Editing a nanobody against a Poribacteria aspartic protease

The target is a clan AA aspartic protease from a Poribacteria bacterium, possibly one domain of a larger protein. The site is a patch of β-strands and adjoining loops, where aliphatic side chains lie among charged ones.

Target sequence: MVRGVVIDHSPYVEVEVFGNRSQTVVTALLDTGFSADLCLPIEIGIALGLELWDVVETELADGTLNLEPSYSAHINWNGELRMVDVILTYSDEALVGTGLLEGKSVNIDFRTGEVMIE

Starting nanobody: QVQLVETGGGLVQPGGSLRLSCTASGFIFSGGIMTWYRQAPGKQRELVAVIKLSSGATNYTDSVRGRFTISRDNTKNMVYLQMNSLKPEDTAVYYCNVDANDSWGQGTQVTVSS

The predicted pose of the binder on its target:
């Protein structure tokens, strides 16, 4: 079970991320509008030593198609070690996307501020 | 791993106040979330208050909103829970945690007794 909290009306969860150089736990926004696995601030990706895995075509919110580097990392997701695709961002906000929610149940209780995934 | 030490608990009368402290070590402080939970005998551990370390934004469970205040001293790596207007139902062991992980300290007992 992955645990999280609601702050500023938004759900956050923690993700343990393993790179080539180091590992860390990041707090990430649970973003159902993000269809991939994981988005990390560039500073975190550099500190972890992530390696370029692929170049992917993405569609931006304005419809523009763009080629972006895709990195890979292992994560500890609900006690399961998984290899996931990582997109780096200039934002300081990490994201967990619907790619990591497949087959999971998400409960967000705005009364208590608790978030639970499966 | 992250090590967490809770202090400041004790016995108080209804309507009283306590200030709990949490010292965290062994983790990178920026970008994280610090949380207070509590567990009464025979009950599930429940969220009490939360603070986002980068922005200082806070949230509270409804039963403590307006009575409890979470705060942080970034220079000392400490998080506080100011508890006012305490009620018998606030009696519990209080735990602080980082990023809602499975590493828990021993907690600090708060007992509100008439």
């Amino acid at each position: 079970m992955v645990r999280g909290v609601v702050i500023d009306h938004s759900p956050y969860v923690e993700v343990e991320v393993f790179g080539n150089r180091s590992q860390t736990v990041v707090t990430a926004l649970l973003d159902t509008g993000f269809s991939a696995d994981l988005c990390l601030p560039i500073e975190i990706g550099i500190a972890l030593g992530l390696e370029l895995w692929d170049v992917v075509e993405t569609e931006l919110a304005d419809g523009t198609l763009n080629l972006e580097p895709s990195y890979s990392a292992h994560i500890n997701w609900n006690g399961e070690l998984r290899m996931v695709d990582v997109i780096l961002t200039y934002s300081d906000e990490a994201l967990v996307g619907t790619g990591l929610l497949e087959g999971k149940s998400v409960n967000i209780d705005f009364r208590t501020g608790e978030v639970m995934i499966e | 791993q992250v090590q967490l030490v809770e202090t400041g608990g004790g016995l108080v009368q209804p309507g009283g106040s306590l200030r709990l402290s949490c010292t965290a070590s062994g983790f990178i402080f920026s970008g994280g979330i610090m949380t207070w939970y509590r567990q009464a005998p025979g009950k599930q551990r429940e969220l009490v208050a939360v603070i986002k370390l980068s922005s200082g934004a806070t949230n509270y469970t409804d039963s403590v909103r307006g009575r409890f205040t979470i705060s942080r001293d970034n220079t000392k790596n400490m998080v506080y829970l100011q508890m006012n207007s305490l009620k018998p139902e606030d009696t519990a062991v209080y735990y602080c945690n980082v990023d809602a992980n499975d590493s828990w300290g021993q907690g600090t007992q708060v007992t509100v007794s008439s």

Every structure and outcome here is computed, and none is a laboratory measurement.

At the start, the binder's Ile33 in CDR1 and Val50 in CDR2 cover target Val5 and Ile7, while binder Asn59 hydrogen-bonds to the backbone of target Val6. Framework residues Leu47, Thr61 and Asp62 rest along the target's Arg111 to Glu114. In CDR3, Asp99 lies beside target Glu14 and Val25. Each candidate is built on the best design so far, called the reference, and compared with it.

1. The predicted binding outcome for N59Q, V98R and N101H is a loss. Of these binder positions, only Asn59 has a steady contact in the reference, its bond to target Val6. Glutamine may be too long to keep it, but the candidate cannot be placed reliably, so the cause stays open.

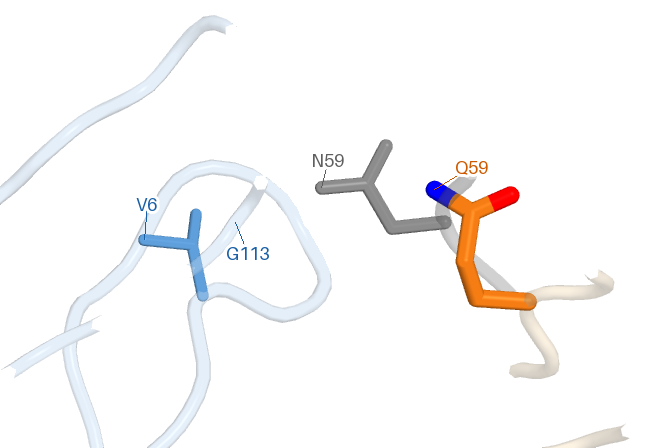
N59Q near target Val6 and Gly113, with the old side chain gray, the new one orange and target residues blue. Dashes in these pictures mark polar contacts in a single prediction; the text goes by what most predictions agree on, which may be fewer bonds.

2. Introducing I33Q, I51L and N101P lowers the predicted affinity. Binder Ile33 lies against target Val5, Ile7, Tyr12 and Thr27, whereas the other edited positions have no lasting contact. No dependable pose emerges, though a polar amide plausibly suits this largely nonpolar patch poorly.

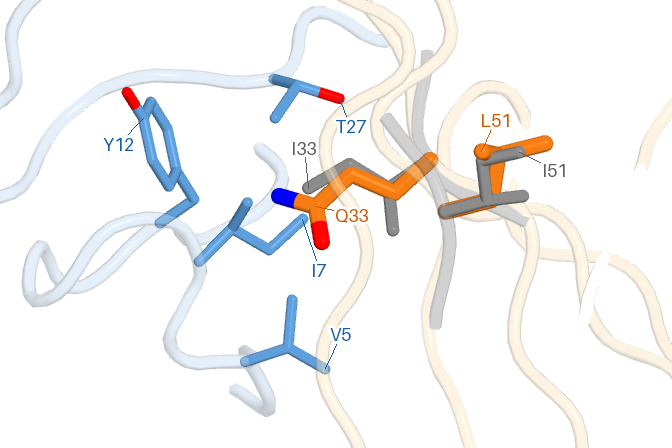
I33Q and I51L laid onto the reference pose, with target Val5, Ile7, Tyr12 and Thr27.

3. If F29R and D99V are made, the binder is expected to bind far better. Its Val99 packs against target Val5 and Glu14, removing a carboxylate that sat close to that glutamate. In CDR1, Arg29 forms a salt bridge with target Glu14 and bonds to the Val25 backbone, where Phe29 had no steady partner. Binder Gly31 also gains a backbone hydrogen bond to target Thr27. Better charge matching probably helps, though the edits cannot be credited separately. Both enter the reference.

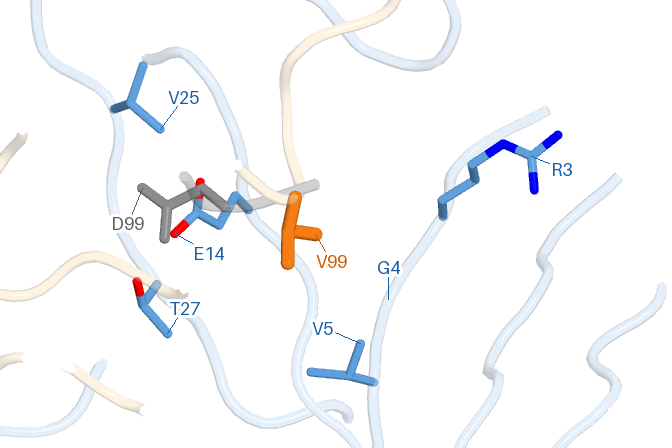
D99V with target Val5, Glu14 and Val25.

4. The modeled complex suggests that G32M, V99L and A100T tighten binding. Binder Leu99 reaches further than valine, adding target Arg3, Gly4 and Val13 to its packing and making a backbone hydrogen bond to Arg3. Binder Thr100 settles against target Glu14, which Met32 only grazes. Fuller packing by CDR3 is the likely reason, and all three edits carry forward.

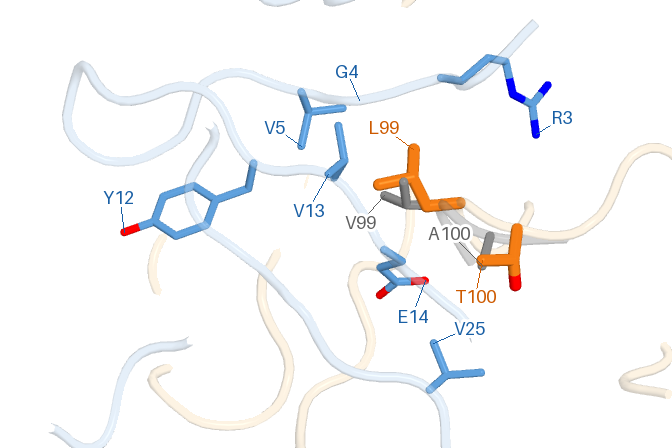
V99L and A100T with target Arg3, Gly4, Val5, Val13 and Glu14.

5. Set against the reference, the A57L and N59I candidate is predicted to be far inferior. In CDR2, Ala57 only brushes target Ile7 and Asp8, while Asn59 bonds to target Val6. Isoleucine cannot supply that side-chain bond, which may matter, but the new pose is uncertain.

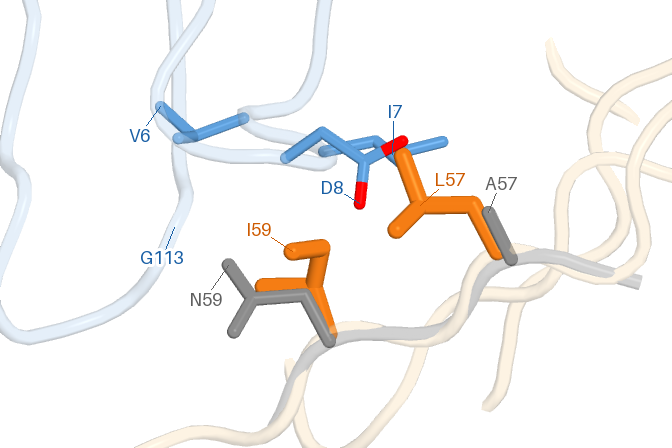
N59I and A57L laid onto the reference pose, with target Val6, Ile7 and Asp8.

6. For R29K and V50L, the computed outcome is a large loss of binding. Binder Arg29 rests on target Val25, and Val50 on target Val5 and Ile7. Both edits are conservative, yet no convincing complex results. Leucine may overfill the space at position 50, although the lysine could also contribute.

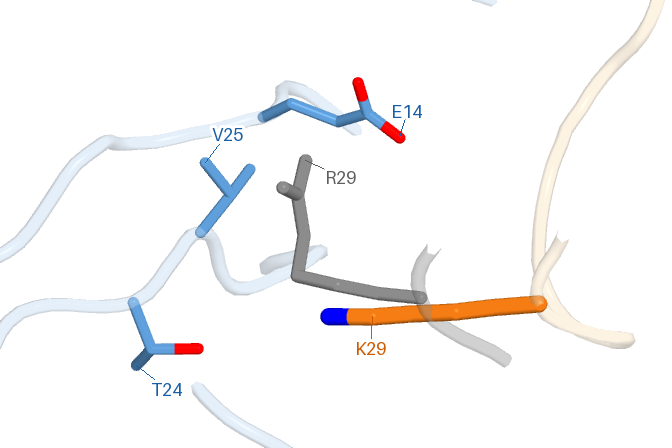
R29K with target Glu14, Thr24 and Val25.

7. Introducing N59G, T100V and N101L sharply reduces the predicted affinity. Binder Gly59 loses the bond to target Val6, Leu101 loses the backbone bond Asn101 makes to target Arg3, and Arg29 leaves target Val25. Binder Val100 gains a backbone bond to target Glu14 and packing against Val25, apparently too little to compensate.

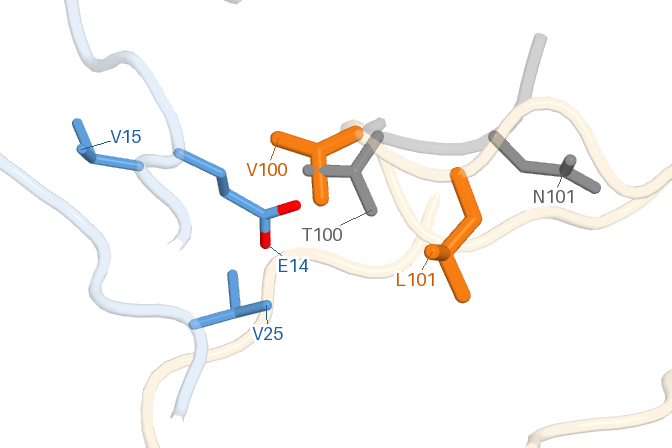
T100V and N101L with target Glu14, Val15 and Val25.

8. With T35R and T100L, the binder is expected to bind far worse. Its Thr35 sits at the edge of target Val5, and Thr100 lies against target Glu14. A long, charged arginine may fit badly beside the nonpolar patch, but there is no trustworthy pose to confirm this.

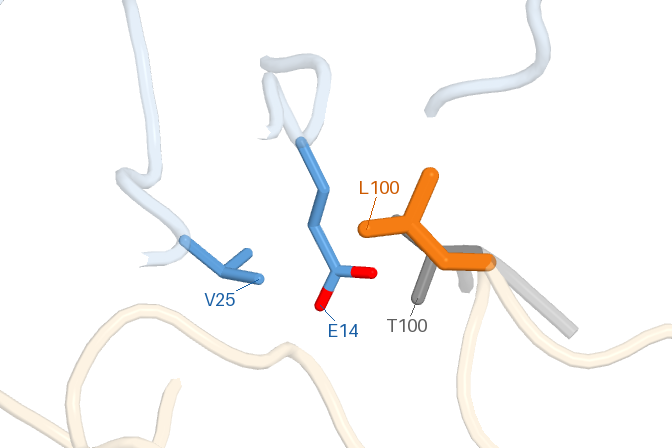
T100L with target Glu14 and Val25.

9. The model suggests that L99I, T100Y and N101Q leave binding about the same. Binder Ile99 keeps target Val5, Val13 and Glu14 but releases Arg3 and Gly4, and Gln101 also loses hold of target Arg3. Binder Tyr100 adds packing against target Val25, perhaps offsetting those losses. The reference stands.

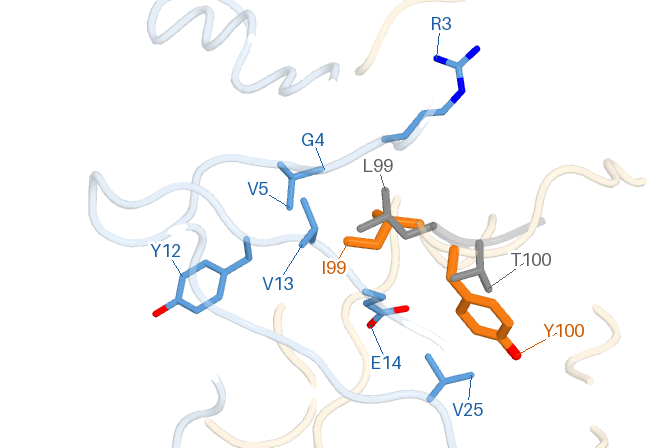
L99I and T100Y with target Arg3, Val5, Glu14 and Val25.

10. The N59D and N101D candidate is inferior to the reference in predicted binding. Binder Asp59 trades target Val6 for Ile7 and the Asp8 backbone, while Asp101 keeps its bond to target Arg3. CDR1 gains some contacts, but its Ile33 leaves target Ile7, and the framework loses contacts with target Arg111 and Thr112. Aspartate lacks asparagine's side-chain hydrogen-bond donor, which may drive this shift.

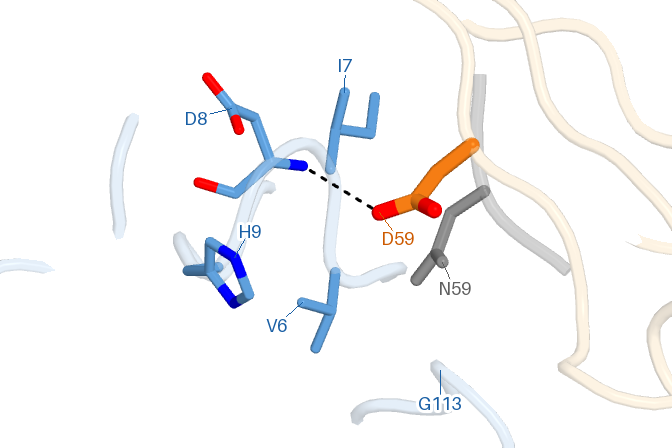
N59D with target Val6, Ile7 and Asp8.

11. The predicted outcome for K52M and L99G is a large loss of binding. In CDR2, Met52 packs against target Ile7, Tyr12 and Thr27, which lysine only skims. Binder Gly99, however, gives up leucine's packing and the bond to target Arg3, and contacts from binder Ile33, Thr61 and Asp62 again slip. Emptying position 99 probably outweighs the gains, which include a salt bridge from binder Arg29 to target Glu16.

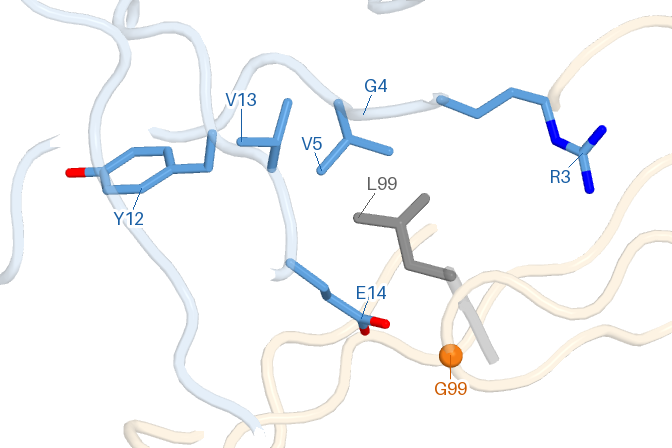
L99G with target Arg3, Gly4, Val5, Val13 and Glu14.

12. Introducing I28T, R29F and G31L raises the predicted affinity. The edited CDR1 residues do not explain it directly: Thr28 and the restored Phe29 have no steady contact, and Leu31 keeps glycine's backbone bond to target Thr27. Elsewhere, binder Met32 now meets target Val25, Ile33 meets target Glu14, and framework Tyr37 hydrogen-bonds to target Arg3, so the loop may seat differently. This candidate becomes the reference.

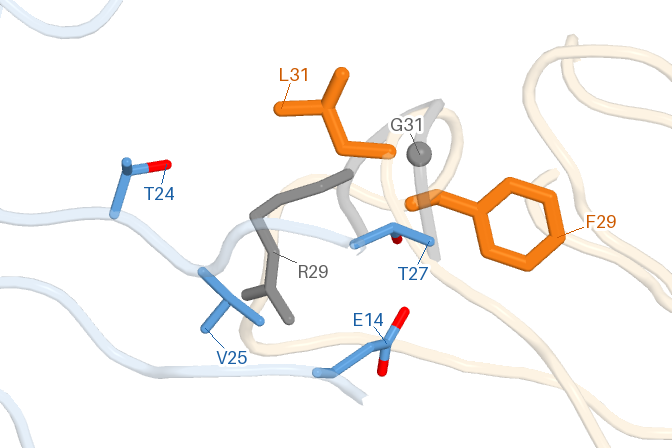
G31L and R29F with target Glu14, Val25 and Thr27.

13. If M32G, I33L and L99F are made, binding is expected to be far worse. The edits remove the binder side chain resting on target Val25 and reshape Ile33 and Leu99, which both cover target Val5 and Glu14. The candidate has no reliable placement, so disrupted packing is only an inference.

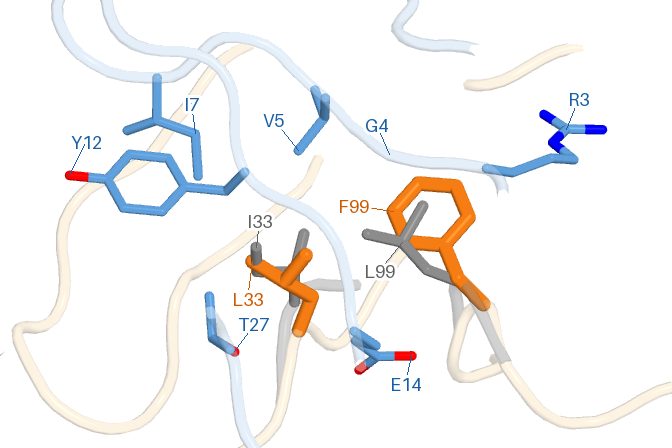
I33L and L99F with target Arg3, Val5, Ile7 and Glu14.

14. Modeling suggests that V50Y, V98F and L99Y greatly loosen binding. In the reference, binder Val50 and Leu99 flank target Val5, and Val98 makes a backbone bond to target Arg3. Aromatic rings may be too bulky here, though the new arrangement is unresolved.

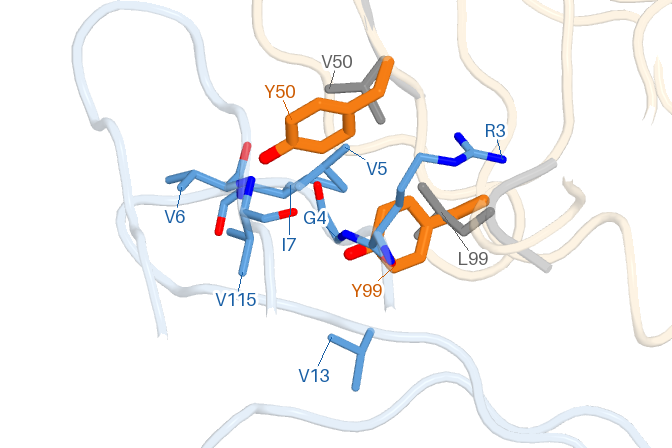
L99Y and V50Y laid onto the reference pose, with target Arg3, Gly4, Val5 and Ile7.

15. Against the reference, the M32G, I33L and L99A candidate is computed to be far inferior. Alanine is probably too short to replace binder Leu99 against target Arg3, Gly4 and Val5, and again no pose is convincing. The CDR1 edits are shared with candidate 13, so neither loss can be assigned to position 99 alone.

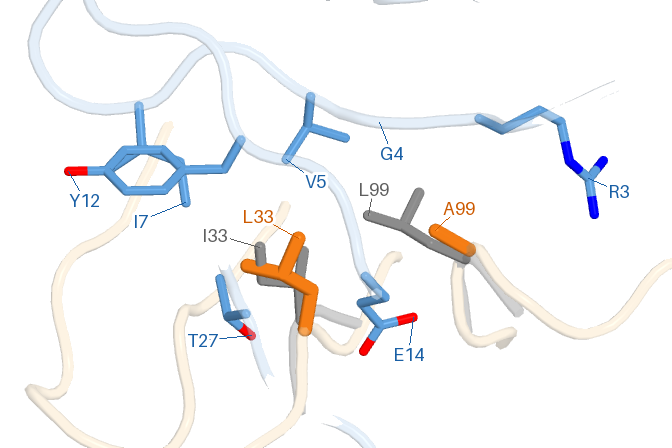
I33L and L99A with target Arg3, Val5, Ile7 and Glu14.

16. For A57G, T100V and N101R, the predicted binding outcome is a large loss. Binder Gly57 still skims target Ile7 and Asp8, Val100 keeps target Glu14 and adds Val25, and Arg101 retains the backbone bond to target Arg3. These contacts do not account for the drop, although repulsion between the arginines is conceivable.

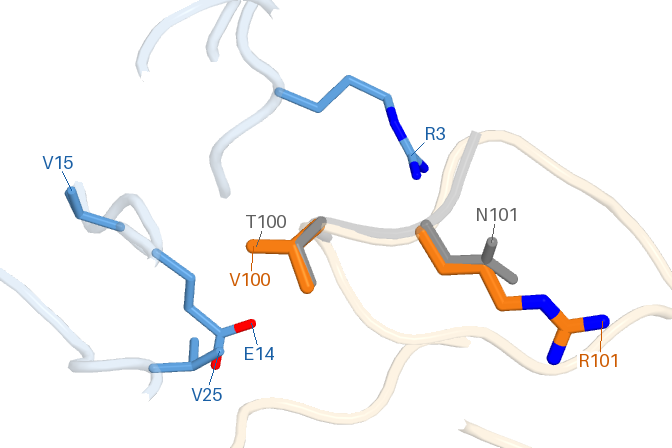
T100V and N101R with target Arg3, Glu14 and Val25.

17. Introducing M32G, I33L and A57L decreases the predicted affinity. Binder Gly32 loses target Val25, Leu33 keeps target Glu14 and Thr27 but leaves Val5 and Ile7, and Tyr37 loses its bond to target Arg3. Binder Leu57 hardly reaches target Ile7. The loss is milder than in candidates 13 and 15, which suggests that keeping Leu99 helps.

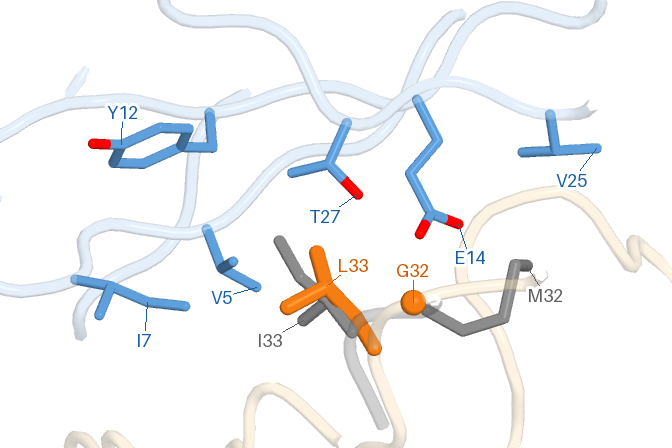
I33L and M32G with target Val5, Ile7, Glu14 and Val25.

18. With L99D and N101Y, the binder is expected to bind far worse. Both binder positions make backbone bonds to target Arg3 in the reference. The new pose is uncertain, but aspartate presumably sacrifices leucine's packing and restores the negative charge beside target Glu14.

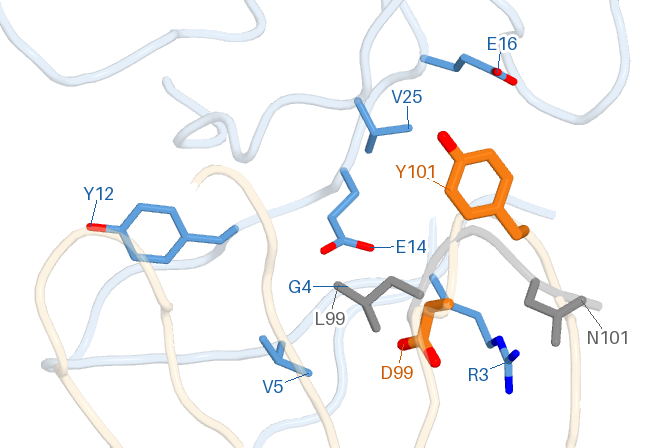
L99D and N101Y with target Arg3, Val5 and Glu14.

The best design is candidate 12, which differs from the start by I28T, G31L, G32M, D99L and A100T. It is predicted to bind far better than the starting nanobody, with moderate confidence in the modeled interface.

Final sequence: QVQLVETGGGLVQPGGSLRLSCTASGFTFSLMIMTWYRQAPGKQRELVAVIKLSSGATNYTDSVRGRFTISRDNTKNMVYLQMNSLKPEDTAVYYCNVLTNDSWGQGTQVTVSS

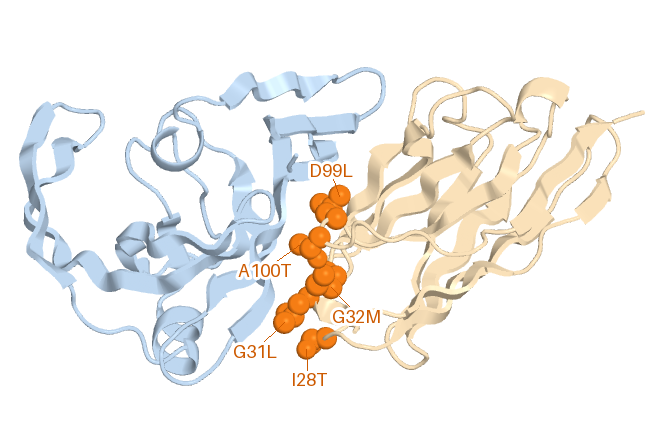
The final complex, with the target pale blue, the binder pale orange and side chains that differ from the start as orange spheres.

The predictions favor medium-sized aliphatic side chains over the target's Val5 and Ile7, supplied by binder Ile33 and Val50, with Leu47 and Leu99 also against Val5. Position 99 gives the most consistent signal. Leucine suits it and isoleucine is tolerated in one combination, while replacing leucine with a tiny, aromatic or acidic residue always accompanies a large loss.

Around that core, the predictions favor binder Met32 against target Val25, Thr100 against target Glu14, and Asn59 bonded to the target's Val6 backbone. Target Arg3 is held by backbone hydrogen bonds involving binder Val98, Leu99 and Asn101, and by framework Tyr37 and Trp104. They argue against an acid at binder position 99, extra bulk at 50, and replacing Ile33 or Asn59. Because every candidate combines edits, these preferences remain inferences from the pattern across candidates.